Mutations in a minibinder against a ubiquinone biosynthesis protein

The target is a ubiquinone biosynthesis protein from unclassified Synechococcales.

Target sequence: MTTLKRYLKSFTDYLYKGEVGDVGYFETTLYGLGLRPEVATQLKTVSPYVMPDLDQLKQLPQGTLGYEYAQYMDRYGLQVAKISDDLLEEAKQQPFALRYILIHDLFHTLLGFDTSYAGELGVQGFITGQNYSRALHLTGPLVQLITMLIRPLQARAISRNFRQGKALGQQAHCVLTFPFEQNWARPIQAIRKELNLPQVSHSLSSQPAVPSLKTVGWKGEASA

Starting binder sequence: SKKEEKKEILKEMLKIFKEKLKQYKEEKKSSGADKEKINRKIDDLIFMVLYVLLYFIVDFFLD

Predicted starting complex, target first:
Amino acid sequence: MTTLKRYLKSFTDYLYKGEVGDVGYFETTLYGLGLRPEVATQLKTVSPYVMPDLDQLKQLPQGTLGYEYAQYMDRYGLQVAKISDDLLEEAKQQPFALRYILIHDLFHTLLGFDTSYAGELGVQGFITGQNYSRALHLTGPLVQLITMLIRPLQARAISRNFRQGKALGQQAHCVLTFPFEQNWARPIQAIRKELNLPQVSHSLSSQPAVPSLKTVGWKGEASA
Amino acid sequence: SKKEEKKEILKEMLKIFKEKLKQYKEEKKSSGADKEKINRKIDDLIFMVLYVLLYFIVDFFLD
């Protein structure tokens, strides 16, 4: 069965049951089409499965990667994406999609983009600039255009953040394959410097929350 | 055939879109509705349609 039919089924499960992780996984498989061989090789050096305990990360000192990541997740009511058990074994054979969906919010934390559509498109621009796959050169601009059409009043901010993110992605070392799992206690400033990323001077917790695919019924939804 | 499979996928997508869009628009009229949460769900429907179209575009150009 084609990926699209499975996507539609997972999206139906999201709409009727609130199960959000599998939809995100299928969406990110698109971004990995035409994955570059050198990126595929580098992905073998890290685990695709990144599931830290956010409560434990919050106990780390302020300014560490783990603390700042957990604070970002807490501010926006996010949880690490959960892939259903019946999909997980297949997802482990798709290391780009599984790793990216699980570490997506670390991109937000490192780069300082919030959860607004403009913030999400900053991250989209960044992964386009990082050049992980052939598909990203098509999907990045198209997702930008589509999002501008859905939210025309935000179009200028979306376009600006996409360009800024892309420039950062072209300059930075590979964030996708950075071993976050062994670096939670390191100062985030040191990690940004190692990755050739600018320092971020603002606290994500001080920015107003805005609607995004990740904050309401998408990846952090908890059935009450 | 591949053409018929694509048509079936598009039909299923449109069915889901129409049913849920109608449902969400009605829910939005309810007293006490969280309109912003519903607007996000409507956006998700639009992104579903666009993901399917984007998949076909990318698949065409990467082959």

All structures and binding outcomes described here are computed predictions, not measurements.

The first design combines D44S and Y51F in the binder's second helix. Asp44 lies against target Phe11 and hydrogen bonds to Tyr14, while Tyr51 sits among target Leu4, Tyr7, Phe26, Glu27 and Leu30, hydrogen bonding to the Phe26 backbone. Versus the starting binder, this variant is predicted to be the stronger binder. Ser44 only grazes the target, and Phe51 keeps Tyr7, Glu27 and Leu30. Both hydrogen bonds seem dispensable, though this comparison cannot divide the credit. The pair is carried forward in the current lead.

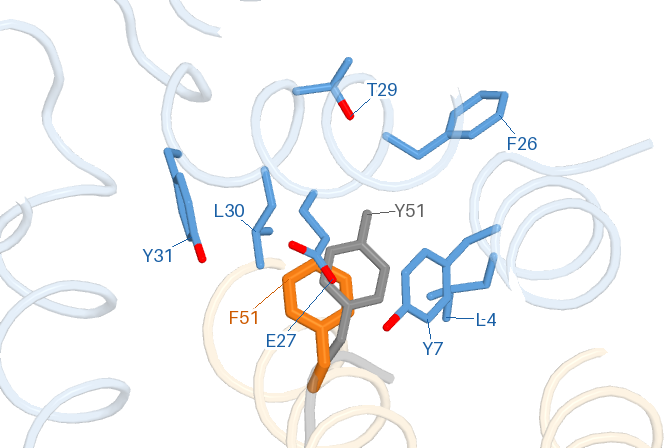
Y51F beside target Tyr7, Phe26, Glu27 and Leu30, with the old side chain gray, the new one orange and target residues blue. The close-ups each come from a single predicted structure, whose polar contacts are dashed; a bond that most other predictions lack is treated as absent in the text.

M48V changes a second-helix methionine that rests on target Tyr7, Leu8 and Phe11. If it is tested, it should come out far behind the current lead. Val48 retains only Phe11, suggesting that a short, branched side chain cannot span the distance that methionine covers.

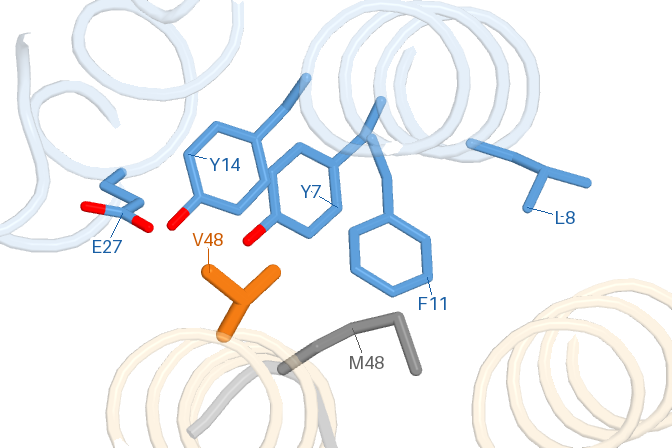
M48V with target Tyr7, Leu8 and Phe11.

The next design pairs R40Y with F56A. Binder Arg40 hydrogen bonds to the target backbone at Pro211 and Ser212, close to the like charge of Arg151, and binder Phe56 touches target Leu4. Should both mutations be made, recognition is predicted to deteriorate. Tyr40 meets target Tyr117, Pro211, Leu213 and Val216, while Ala56 has no lasting partner. The cost could lie in the lost hydrogen bonds, the lost Leu4 contact or both.

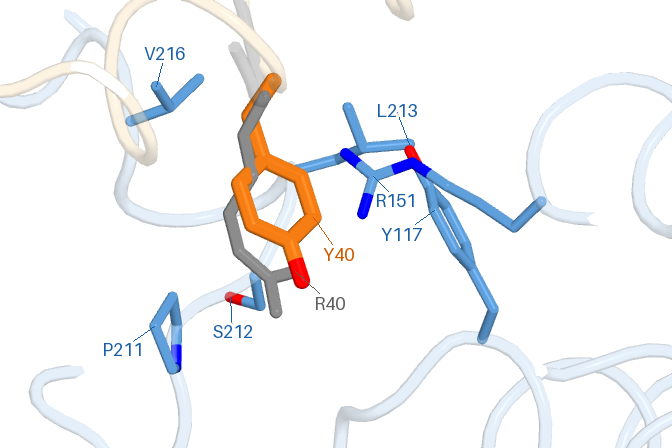
R40Y with target Tyr117, Arg151, Pro211 and Ser212.

I46F enlarges a second-helix residue that leans on target Ile150. It is expected to make the binder neither tighter nor looser than the current lead, and is not kept. Phe46 meets the same isoleucine, so the ring apparently finds little extra surface to bury.

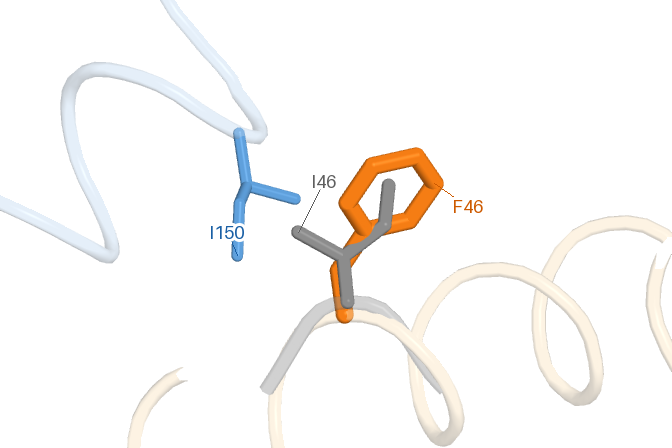
I46F beside target Ile150.

L50I moves the branch point of a binder side chain in contact with target Ile146. For this binder, the mutation is predicted to hinder binding. Ile50 still reaches Ile146, but binder Phe47, Leu54 and Phe61 lose target Ile146, Leu30 and Leu138, respectively. Branching nearer the backbone may disturb the fit along the helix.

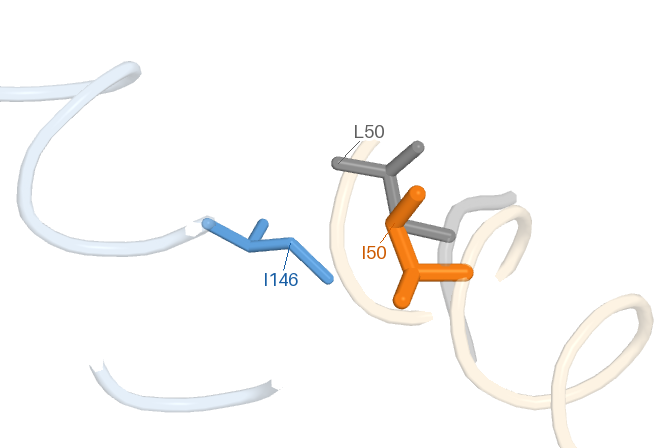
L50I beside target Ile146.

S44D restores the binder's original aspartate where serine skims target Phe11, Tyr14, Leu213 and Gly217. Versus the current lead, this variant is predicted to be the weaker binder. Asp44 regains its hydrogen bond to Tyr14, while binder Glu36 loses a salt bridge to target Arg151. The reversal isolates a benefit of serine, perhaps because stripping water from a carboxylate here costs more than the bond repays.

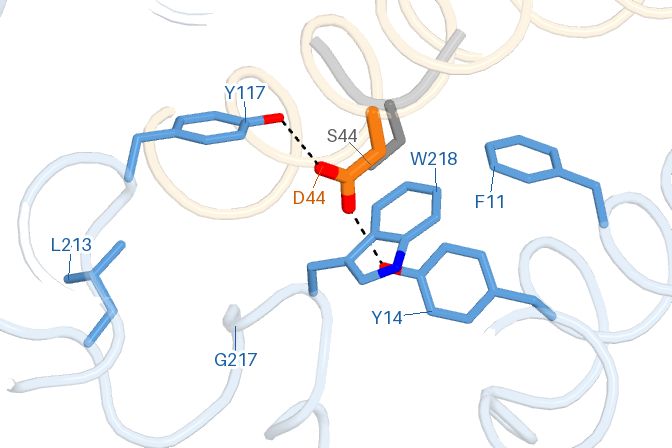
S44D with target Phe11, Tyr14, Leu213 and Gly217.

E8P and K37Y alter both helices. Binder Glu8 forms a salt bridge with target Lys5, and binder Lys37 brushes target Val216 and Glu221. If tested, the pair should come out about level with the current lead. Pro8 makes no stable contact, and Tyr37 only skirts target Thr215 and Val216. Both positions appear peripheral, and neither mutation is retained.

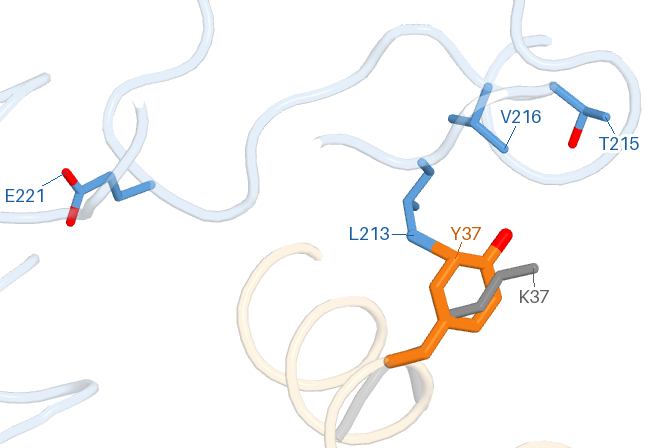
K37Y near target Thr215, Val216 and Glu221.

Another design joins E36K to R40Y. Binder Glu36 pairs with target Arg151, while binder Arg40 contacts target Pro211, Ser212 and Val216. Should both be made, recognition is expected to continue much as before, so the current lead stands. Lys36 disengages, and Tyr40 lies against target Tyr117, Arg151, Pro211 and Val216. Relief of the repulsion between arginines may offset the lost salt bridge. The result also casts suspicion on F56A in the earlier pairing, without isolating it.

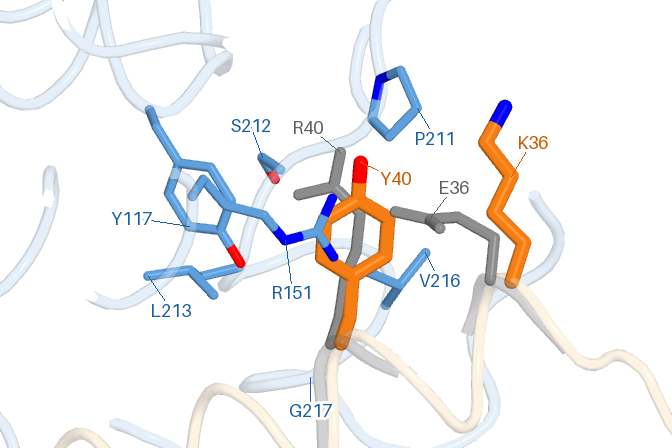
R40Y and E36K with target Tyr117, Arg151, Pro211 and Val216.

I9Y and V52I add bulk around target Leu4, which both original binder residues touch; Ile9 also meets target Lys5. Together they are expected to make a looser binder than the current lead. Tyr9 adds target Leu8 and Ile52 adds Tyr7, but binder Ile16 and Met48 lose those same partners. The larger side chains may simply displace their neighbors.

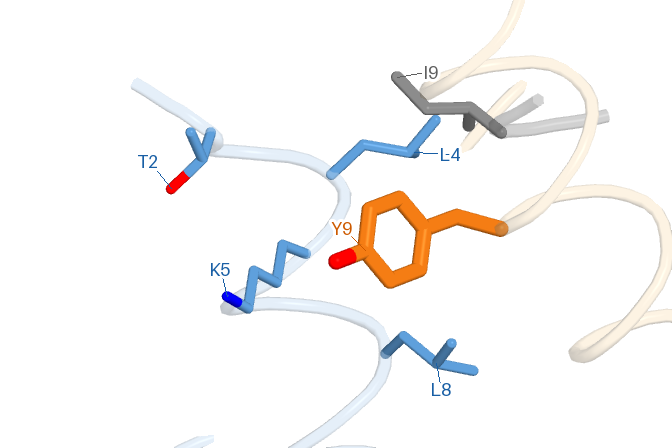
I9Y with target Leu4, Lys5 and Leu8.

F47V removes a second-helix ring that covers target Ile146 and Ile150. For this binder, the change is expected to hinder binding. Val47 touches target Leu213 instead, and is probably too small to shield the hydrophobic patch formed by the isoleucines.

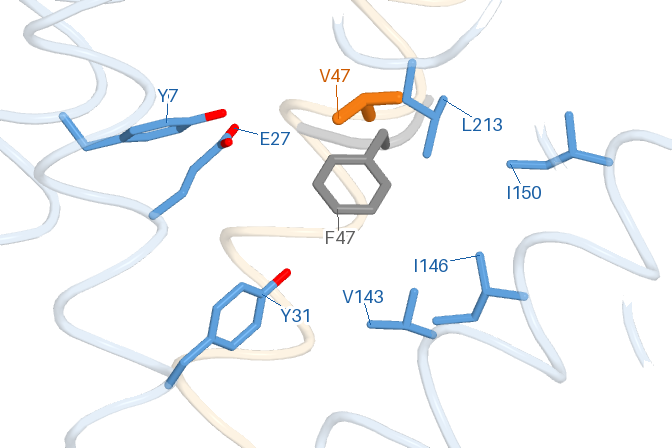
F47V with target Ile146, Ile150 and Leu213.

F51L and L54E fall about a helical turn apart. Binder Phe51 contacts target Tyr7, Glu27 and Leu30, and binder Leu54 contacts target Leu30, Thr139 and Leu142. Versus the current lead, the double variant is predicted to be the weaker binder. Leu51 keeps Tyr7 and Glu27, Glu54 shifts to target Ile146, and neither reaches Leu30. Losing that contact and placing a charge on nonpolar surface are both plausible penalties.

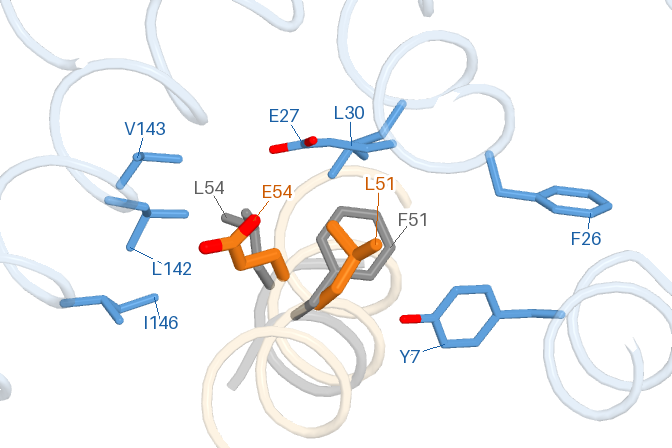
L54E and F51L with target Tyr7, Glu27, Leu30, Leu142 and Ile146.

K41W replaces a binder lysine that makes only glancing contact with target Val216. If it is tested, it should fall behind the current lead. Trp41 reaches target Leu15, while the salt bridge from binder Glu36 to target Arg151 disappears. An earlier design lost that bridge without apparent harm, so the contacts do not clearly explain the result.

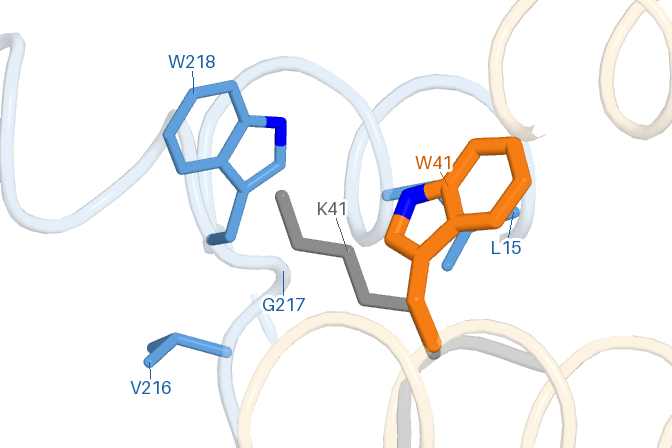
K41W with target Leu15 and Val216.

F51H puts a polar ring where the binder's phenylalanine meets target Tyr7, Glu27 and Leu30. Should it be made, modelled recognition of the target will deteriorate. His51 keeps Glu27 and hydrogen bonds to target Tyr31, but leaves Tyr7 and Leu30. The new bond seems a poor exchange for hydrophobic burial.

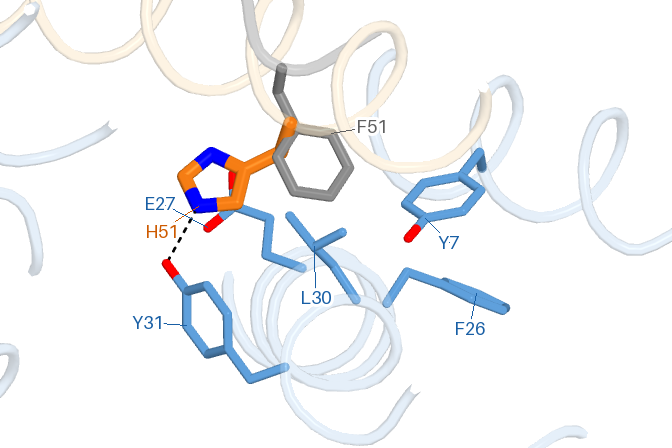
F51H with target Tyr7, Glu27, Leu30 and Tyr31.

E12K and V58R add positive charge to each helix. Binder Glu12 lies on target Leu8, and binder Val58 on target Leu30 and Leu138. The pair is predicted to loosen binding relative to the current lead. Lys12 keeps Leu8, whereas Arg58 scarcely reaches target Leu30 and Leu33. Arginine may suit this leucine-rich surface poorly, although its effect cannot be separated from that of E12K.

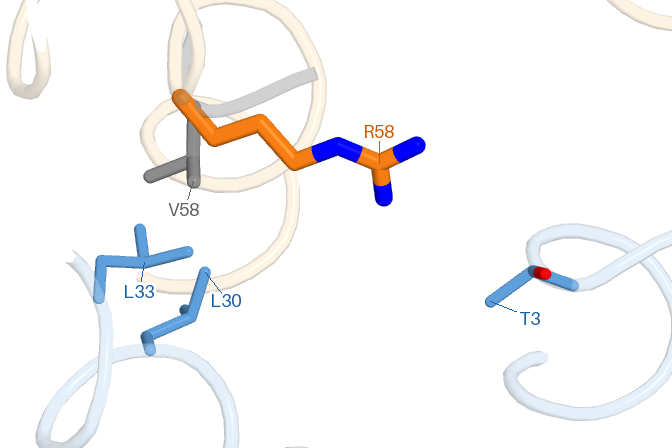
V58R near target Leu30 and Leu33, with the old binder laid onto the new pose.

M48H places histidine where the binder's methionine spans target Tyr7, Leu8 and Phe11. For this binder, the mutation is predicted to help binding. His48 settles against target Tyr14 and Glu27, hydrogen bonding to the glutamate, and binder Lys6, Ile9 and Met13 pick up target Leu4, Leu8 and Tyr7, respectively. Histidine plausibly offers the reach that valine lacked, plus a partner for the carboxylate that methionine cannot supply. This design becomes the current lead.

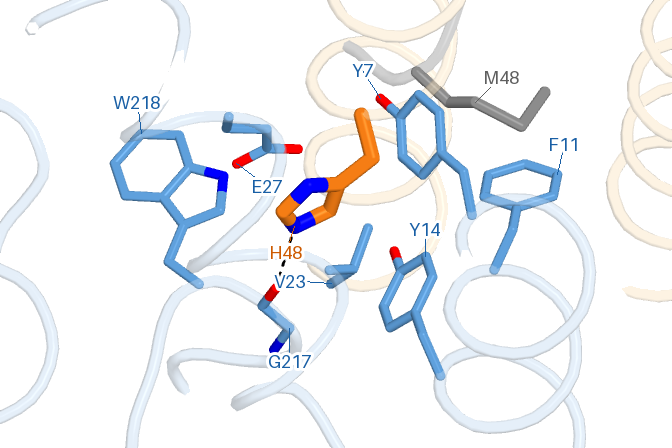
M48H with target Tyr7, Phe11, Tyr14 and Glu27.

K20D and D59A are made together on this background. Binder Lys20 lies along target Leu15 and Tyr16, while binder Asp59 hardly engages target Leu4. Versus the current lead, this variant is modelled as a far weaker binder. Asp20 forms a salt bridge with target Lys219 instead, and Ala59 grazes target Leu33. Losing the packing of lysine's long hydrocarbon stem is a reasonable explanation, but D59A may contribute.

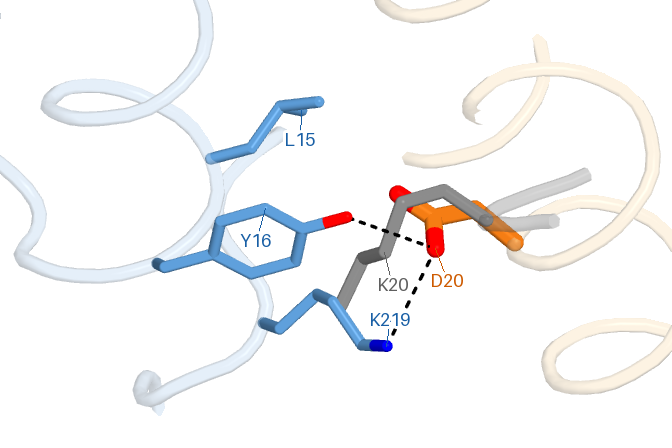
K20D with target Leu15, Tyr16 and Lys219.

L54S shortens a binder leucine that now rests on target Leu30. If tested, it should come out far behind the current lead. Ser54 touches target Leu142 instead, and binder Ile16 and Phe17 lose target Tyr16 and Phe11. As the design containing Glu54 also suggested, this position seems to need a sizable nonpolar side chain.

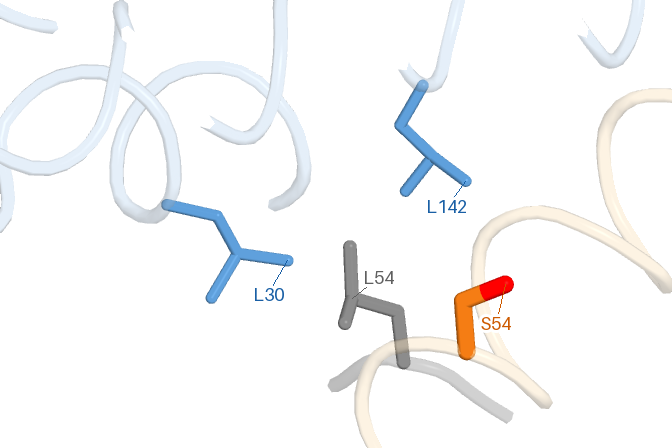
L54S with target Leu30 and Leu142.

F51R replaces the binder ring now seated among target Glu27, Leu30, Tyr31 and Val143. Should it be made, recognition is expected to deteriorate. Arg51 stays beside Glu27 and hydrogen bonds to Tyr31, but gives up Leu30 and Val143. As with histidine here, a polar bond apparently fails to replace nonpolar packing.

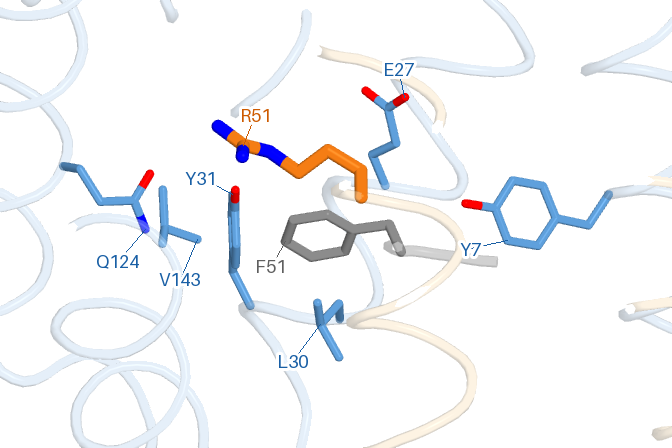
F51R with target Glu27, Leu30, Tyr31 and Val143.

The best design overall carries D44S, M48H and Y51F. It is predicted to bind far better than the starting binder, and its interface is modelled with confidence.

Final binder sequence: SKKEEKKEILKEMLKIFKEKLKQYKEEKKSSGADKEKINRKIDSLIFHVLFVLLYFIVDFFLD

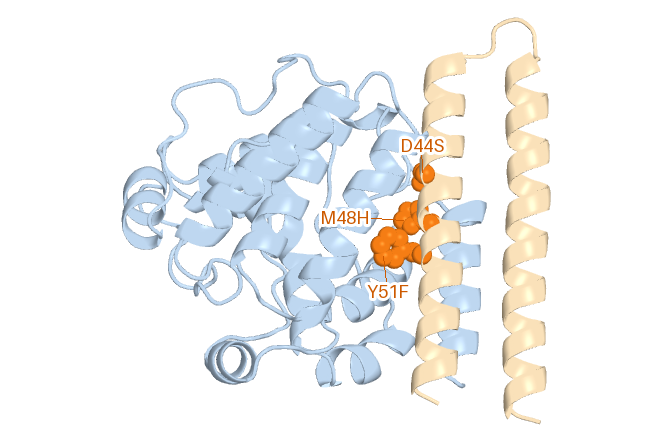
The whole final complex, with the target pale blue, the binder pale orange and the side chains changed by D44S, M48H and Y51F as orange spheres.

The predictions favor a binder whose second helix presents a largely hydrophobic face. They prefer phenylalanine at 47 and 51, near target Val143, leucine at 50 against target Ile146, and leucine at 54, which joins binder Phe51, Tyr55 and Val58 around target Leu30. On the first helix, Ile9 and Met13 cover the target stretch from Leu4 to Phe11, and the long Lys20 lies against target Leu15 and Tyr16.

Polar groups are favored at particular sites: a small, neutral serine at 44, which hydrogen bonds to target Tyr14 in the final complex, and histidine at 48, facing target Glu27. Binder Glu36 and Asp43 pair with target Arg151, though Glu36 may be replaceable. The predictions disfavor aspartate at 44, valine at 47 or 48, isoleucine at 50, tryptophan at 41, added bulk at 9 and 52 together, and polar or charged replacements for Phe51 or Leu54. On this target, a new hydrogen bond is seldom predicted to repay the loss of well-fitted hydrophobic contact.